Mutational analysis of a minibinder against a DUF1579 domain-containing protein

The starting design was a 90-residue minibinder with three helices, modelled against a bacterial DUF1579 domain-containing protein. All structures and binding effects described here were computed, and none was measured.

Target sequence: MVALFAALILAKAETPLDRLPGKWTSLETLTKGDGSKATLRLKGENRWIYPGELLEISESYRIDGEKEDGNNHILIRLHPDGKMTMWWHVPKAAKPLTFEGTSDEKGLVFTQDNGRLRISYMWDGKDDYDAKLEVKAPDKAEWQSRTVARYTRQK

Starting design: MDLDDLEKIYNAVLSNPEEFSFEFFLRLIALYREAKDLYDRLQKAKDDDDDDDDDDDDDDDDEERKKRLKKELRKVEKEFEKEKEKEEKK

Predicted complex (target, then binder):
């Protein structure tokens, strides 16, 4: 038995979501409604609920100058055909925002069903990624960035 | 408020998303999606006369969703006008 072949055989099939599990931190600059800037500080823990099938993104954050912490809760299901569905639970909304997603070597892209939001994950090695929320305004042909955040894995 | 009025607010916010707080932006997007889905479902039910069946228990829930959505839409409309007035005074 060659050790290299045994390692390849023992390596389970990779999924497009394998970069996401772990503990993460992020710093993000937000533009507020009055045009001023604020820093968002985020901690997240992403984990498989059902390995290879259902992943949870659980995040807490604080925006500098605001009194209360915020939270994000996102579920991503990987389908047998390699496509994905995402549910993003938004405070005070009775139903989550729903997205359909695809992947390639560079990352993930989730587009809102019949909507104008797009979420991208852009891998940068194993320990960093960028996450981007984009909006498609009705009067513009192009997607425009609403937020960009740099995530770094914590050890 | 009807769906056309909500869609006008929705499109205005999408065209200038940074003029509104992030929480208001996300809440409006989620509310519009839910209202649009409900509206389309109700219109489909009216158009499918030949496909009516008696097993559709969701109709009672649709009326409760409609009432809740109308209440939430009024809140969003007031908040939108408040945000627009604040921007015009700057």

The binder's second helix lay across the target's strands, where its Phe22, Phe25, Leu26, Ile29 and Ala30 covered a hydrophobic surface formed by target Trp88, Val90, Leu97, Leu117, Leu133 and Val135. The first helix rested near target Pro138, and the loop between these helices met target Arg146.

Trial 1 combined Pro17→Arg in that loop with Leu26→Phe in the second helix. The proline had touched target Arg146, and the leucine target Trp88 and Val90. With both in place, predicted binding fell, and the start remained the working design. Arg17 hydrogen-bonded to target Ser145 and Arg146, while Phe26 exchanged target Val90 for Leu133. A looser loop or an ill-fitting ring may have outweighed the new bonds.

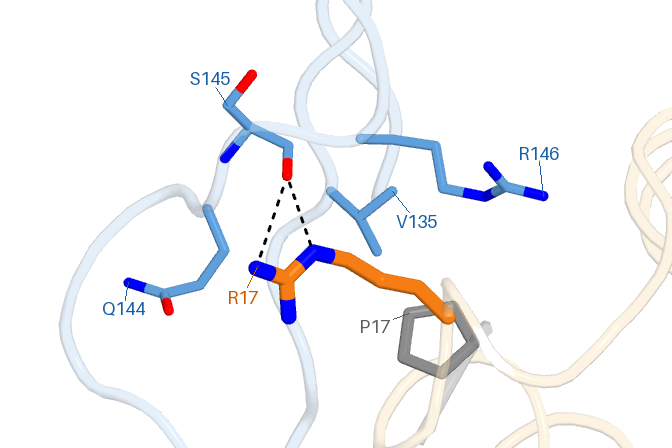
Pro17→Arg beside target Val135, Gln144, Ser145 and Arg146, with the old side chain gray, the new one orange and target residues blue. Each close-up shows one of several predicted models, with close polar atoms joined by dashes; a bond that most other predictions lack is treated as absent in the text.

Trial 2 paired Pro17→Glu, beside target Arg146, with Ile29→Tyr, where isoleucine had covered target Leu97 and Leu117. The pair amounted to a large downgrade in predicted binding and was dropped. The variant could not be placed reliably on the target, so contacts offered no explanation.

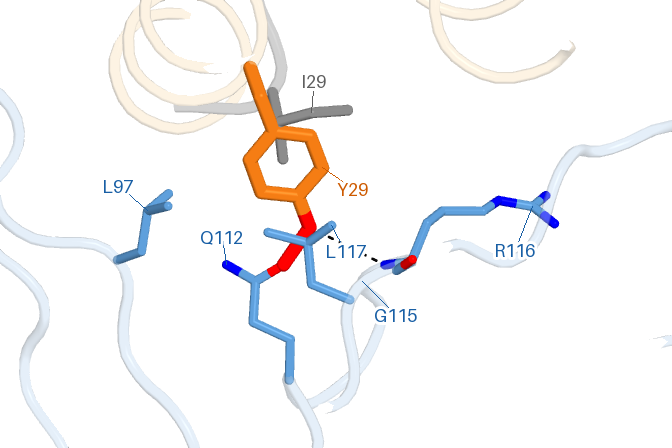
Ile29→Tyr with target Leu97, Gln112, Arg116 and Leu117.

Trial 3 introduced Leu14→Phe and Leu26→Asp. Leu14, in the first helix, had rested against target Arg116, Val135 and Pro138, and Leu26 against target Trp88 and Val90. Relative to the working design, the mutations sharply lowered predicted affinity and were discarded. No dependable pose emerged, although a carboxylate facing a hydrophobic surface was a plausible cost.

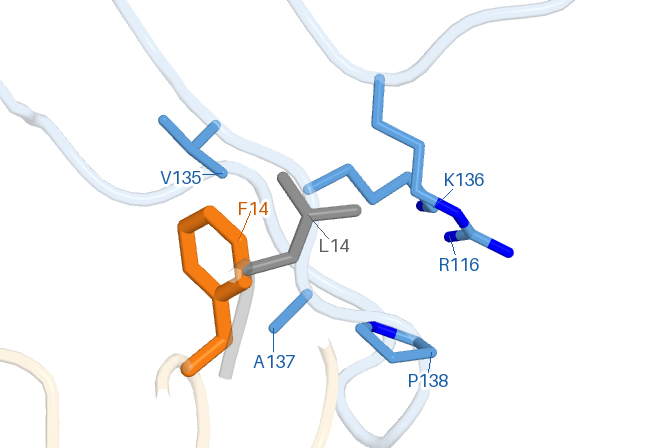
Leu14→Phe, overlaid on the earlier design's pose, with target Arg116, Val135 and Pro138.

Trial 4 tested Phe25→Leu and Arg33→Glu in the second helix. The ring had contacted target Leu117 and Val135, and the arginine had hydrogen-bonded to the backbone of target Asn114. In the model, the pair appeared to weaken binding, and it was not kept. Glu33 hydrogen-bonded to target Gln112 and Asn114, but Leu25 only grazed the target, suggesting that the smaller side chain left hydrophobic surface uncovered.

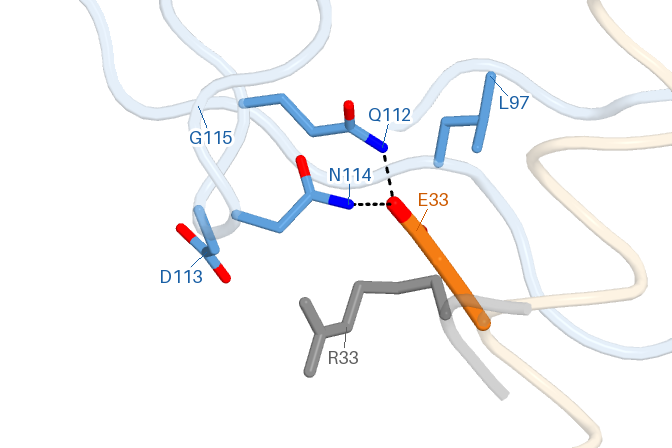
Arg33→Glu with target Leu97, Gln112, Asp113 and Asn114.

Trial 5 made the single mutation Ser15→Thr in the first helix, where serine had brushed target Ala137, Pro138 and Asp139. With threonine in place, predicted binding rose, and the variant became the working design. Thr15 still made only light contact. Elsewhere, binder Leu31 reached target Ala93, while binder Phe25 and Arg27 lost some packing. These contacts did not clearly explain the gain.

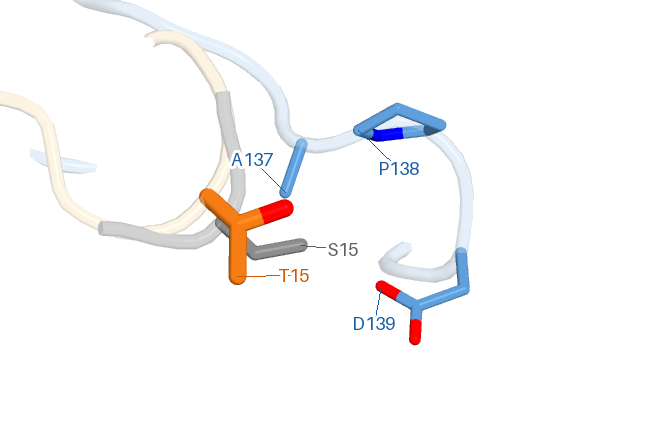
Ser15→Thr with target Ala137, Pro138 and Asp139.

Trial 6 combined Leu14→Ala, Arg33→Asn and Asp37→Glu. Leu14 had touched target Arg116, Val135 and Pro138, while Arg33 and Asp37, in the second helix, had formed salt bridges with target Asp113 and Lys95, respectively. The set was a predicted downgrade and was dropped. The binder shifted: Ala14 lost target Arg116 and Pro138, Asn33 traded its salt bridge for hydrogen bonds, and Glu37 kept its pairing. Reduced packing at position 14 may have contributed.

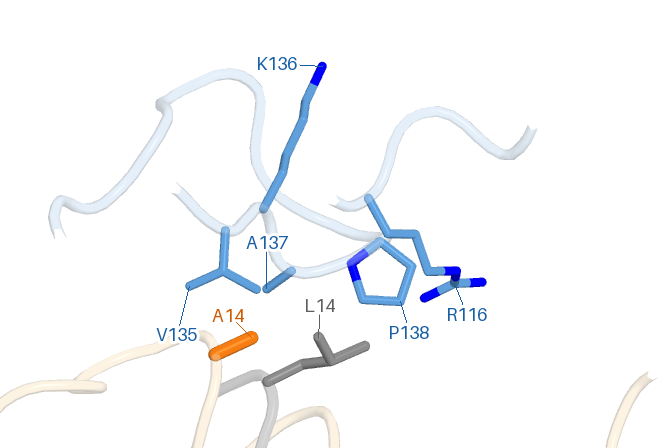
Leu14→Ala with target Arg116, Val135, Ala137 and Pro138.

Trial 7 paired Phe20→His in the loop with Leu31→Glu in the second helix. The Phe20 backbone had hydrogen-bonded to target Arg146, and Leu31 had touched target Ala93. Against the working design, the pair greatly lowered computed affinity and was set aside. His20 preserved the backbone bond, but Glu31 found no stable partner, and binder Arg33 lost its salt bridge. The missing nonpolar contact may have mattered, though neither mutation was tested alone.

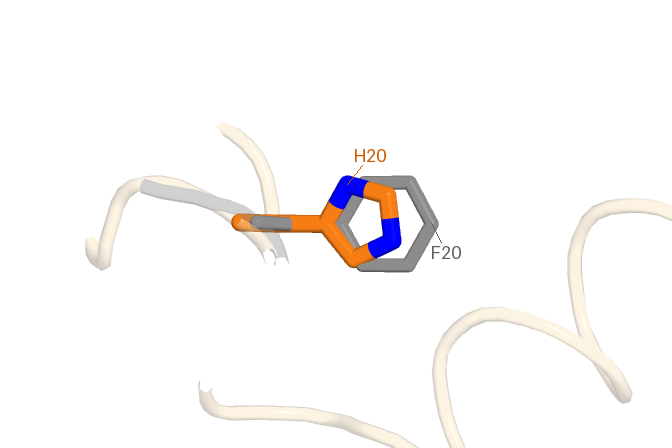
Phe20→His, with no target residue near enough to be drawn.

Trial 8 introduced Glu23→Asn and Leu26→Ile in the second helix. Glu23 had sat near the similarly charged target Glu66, and Leu26 on target Trp88 and Val90. In the model, the binder appeared to bind better, and both mutations were carried forward. Asn23 hydrogen-bonded to target Tyr61, Ile26 extended its packing to target Leu97, and binder Arg27 formed a salt bridge with target Glu68. Relief of repulsion and a closer hydrophobic fit could each have helped.

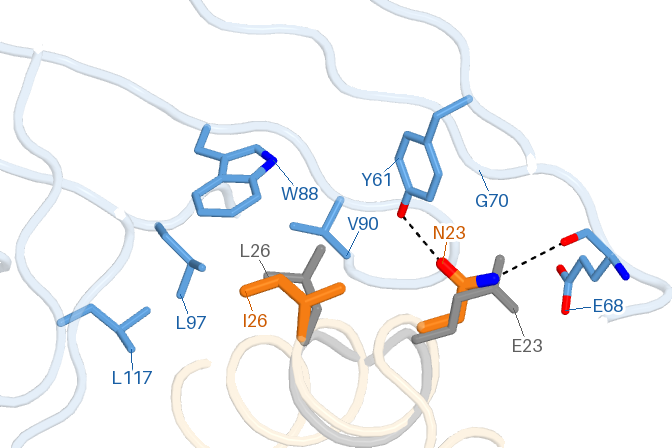
Leu26→Ile and Glu23→Asn with target Tyr61, Glu68, Trp88, Val90 and Leu97.

Trial 9 tested Thr15→Val, where threonine had lightly touched target Ala137, Pro138 and Gln144. With valine in place, predicted binding stayed about level, and threonine was retained. Val15 likewise skimmed the target. Because both residues are β-branched, their shape may have mattered more than the hydroxyl that threonine shares with serine.

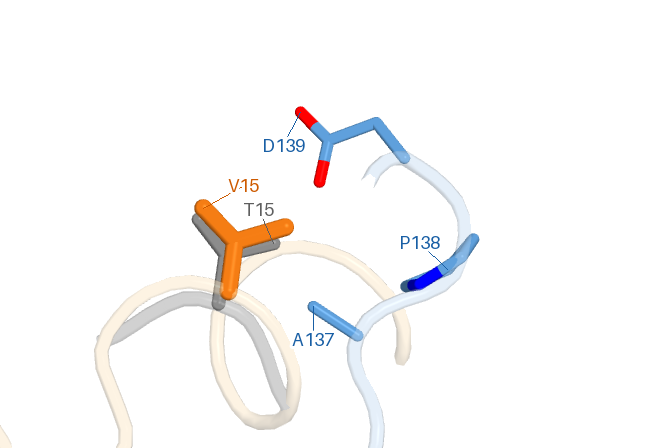
Thr15→Val with target Ala137, Pro138 and Asp139.

Trial 10 examined Ile26→Tyr, replacing a side chain seated on target Trp88, Val90 and Leu97. This was a large downgrade in predicted binding, so isoleucine stayed. Tyr26 lost target Leu97, binder Phe22 moved from target Leu133 to Leu40, and the salt bridge from binder Arg33 disappeared. The ring was probably too bulky for the site, consistent with the earlier Phe26 variant.

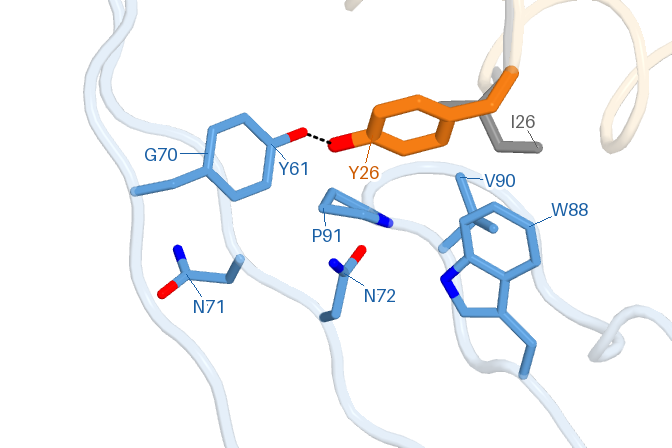
Ile26→Tyr with target Tyr61, Gly70, Trp88 and Val90.

Trial 11 made Phe20→Tyr, at a residue that had engaged target Arg146 through its backbone. With the working design as the baseline, predicted affinity was about unchanged, and the mutation was not adopted. Tyr20 had no persistent target contact, suggesting that the added hydroxyl lay outside the interface.

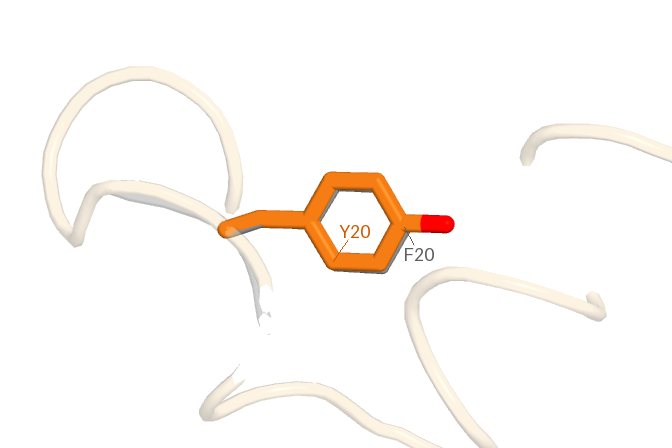
Phe20→Tyr, with no target residue within drawing distance.

Trial 12 combined Phe20→Tyr, Phe22→Leu and Arg33→Glu. Phe20 had bonded to target Arg146, Phe22 had contacted target Tyr61, Leu133 and Thr147, and Arg33 had paired with target Asp113. The modelled binder appeared better at binding, and all three entered the working design. Tyr20 kept the backbone bond, Leu22 settled against target Ile63, Arg146 and Thr147, and Glu33 hydrogen-bonded to target Gln112 and Asn114. Since Tyr20 alone had been neutral, the gain probably involved Leu22, Glu33 or both. The earlier loss with Glu33 may therefore have reflected the accompanying Leu25.

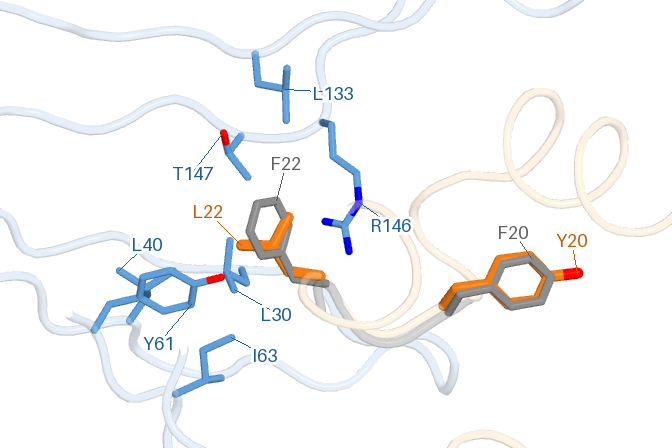
Phe22→Leu and Phe20→Tyr with target Tyr61, Ile63, Leu133, Arg146 and Thr147.

Trial 13 paired Glu18→His in the loop with Glu72→Lys in the third helix. Glu18 had shared a backbone hydrogen bond with target Gly33, whereas Glu72 had no lasting target contact. With both in place, predicted binding rose, and both were kept. His18 retained that bond, added one to the backbone of target Ser145 and leaned on target Arg146. Lys72 remained uninvolved, making histidine the likelier contributor, although an effect of overall charge could not be excluded.

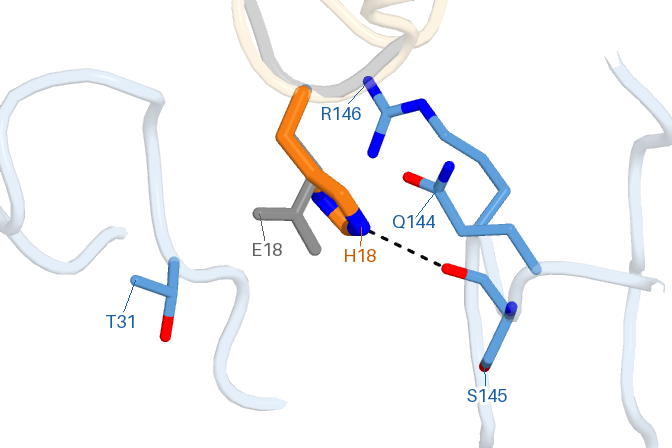
Glu18→His with target Thr31, Gln144, Ser145 and Arg146.

Trial 14 introduced Leu14→Phe, Leu22→Phe and Glu34→Asn. Leu14 had touched target Arg116, Val135 and Pro138; Leu22, target Ile63, Arg146 and Thr147; and Glu34, in the second helix, target Ala94 and Lys95. Together they were a downgrade in expected binding and were dropped. Phe14 exchanged target Pro138 for Leu117, Phe22 returned to target Tyr61 and Leu133, and Asn34 bonded to the target backbone at Ala94 and Lys95. The larger rings or the loss of charge near target Lys95 may have been responsible, but the contacts did not settle this.

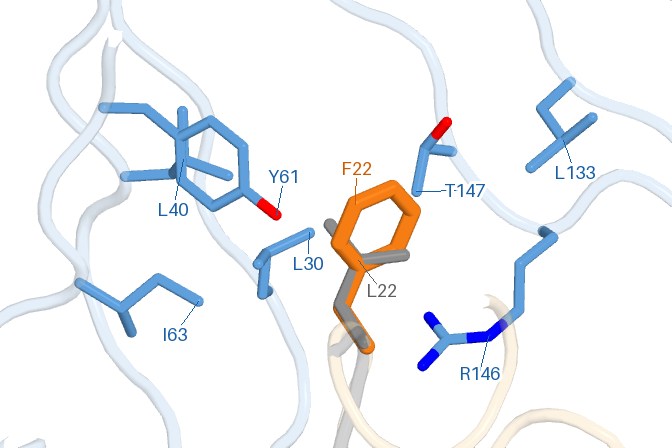
Leu22→Phe with target Tyr61, Ile63, Leu133, Arg146 and Thr147.

Trial 15 tested Phe25→Pro, removing a ring that had lain against target Leu117, Val135 and Arg146. Compared with the working design, it lowered predicted affinity and was not retained. Pro25 made no sustained contact, and binder Asn11, Leu14 and Leu22 each lost packing. As with Leu25, the side chain was probably too small, and proline may also have distorted the helix.

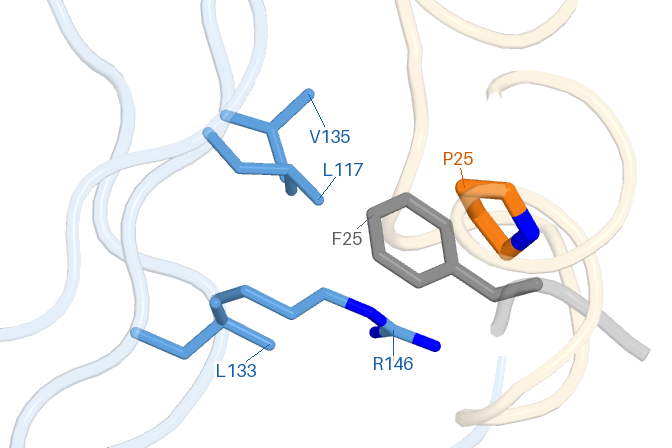
Phe25→Pro with target Leu117, Leu133, Val135 and Arg146.

The best design overall came from trial 13 and carried Ser15→Thr, Glu18→His, Phe20→Tyr, Phe22→Leu, Glu23→Asn, Leu26→Ile, Arg33→Glu and Glu72→Lys. It was predicted to bind far better than the start, and its interface was modelled with confidence.

Final design: MDLDDLEKIYNAVLTNPHEYSLNFFIRLIALYEEAKDLYDRLQKAKDDDDDDDDDDDDDDDDEERKKRLKKKLRKVEKEFEKEKEKEEKK

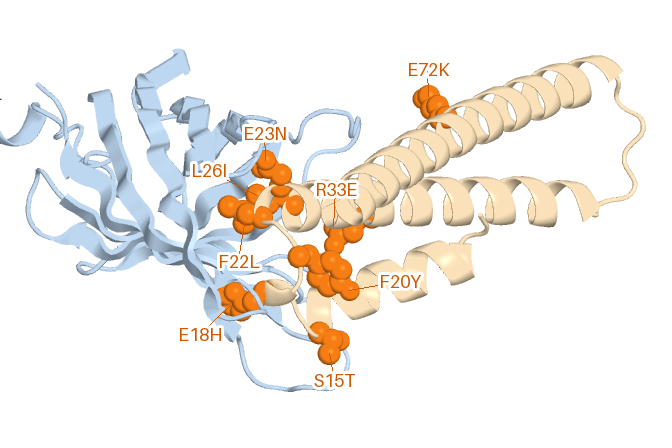
The final complex, with the target pale blue, the binder pale orange and side chains that differ from the start as orange spheres.

Overall, the predictions favored a hydrophobic second helix fitted to the target's strands, with a large ring at binder position 25, aliphatic side chains at 22 and 26, and Ile29, Ala30 and Leu31 retained. Leu14 and a β-branched residue at 15 suited the first helix. Around this core, the favored polar contacts joined the binder's loop, including His18, to target Ser145 and Arg146, neutral Asn23 to target Tyr61, Arg27 to target Glu68, and Glu33 to target Gln112 and Asn114. The clearest residues to avoid were tyrosine at binder position 26 and proline at 25, each tested alone. The predictions also disfavored variants that replaced Leu14 or Pro17, or put an acidic residue at 26 or 31, although those mutations were only examined in combination.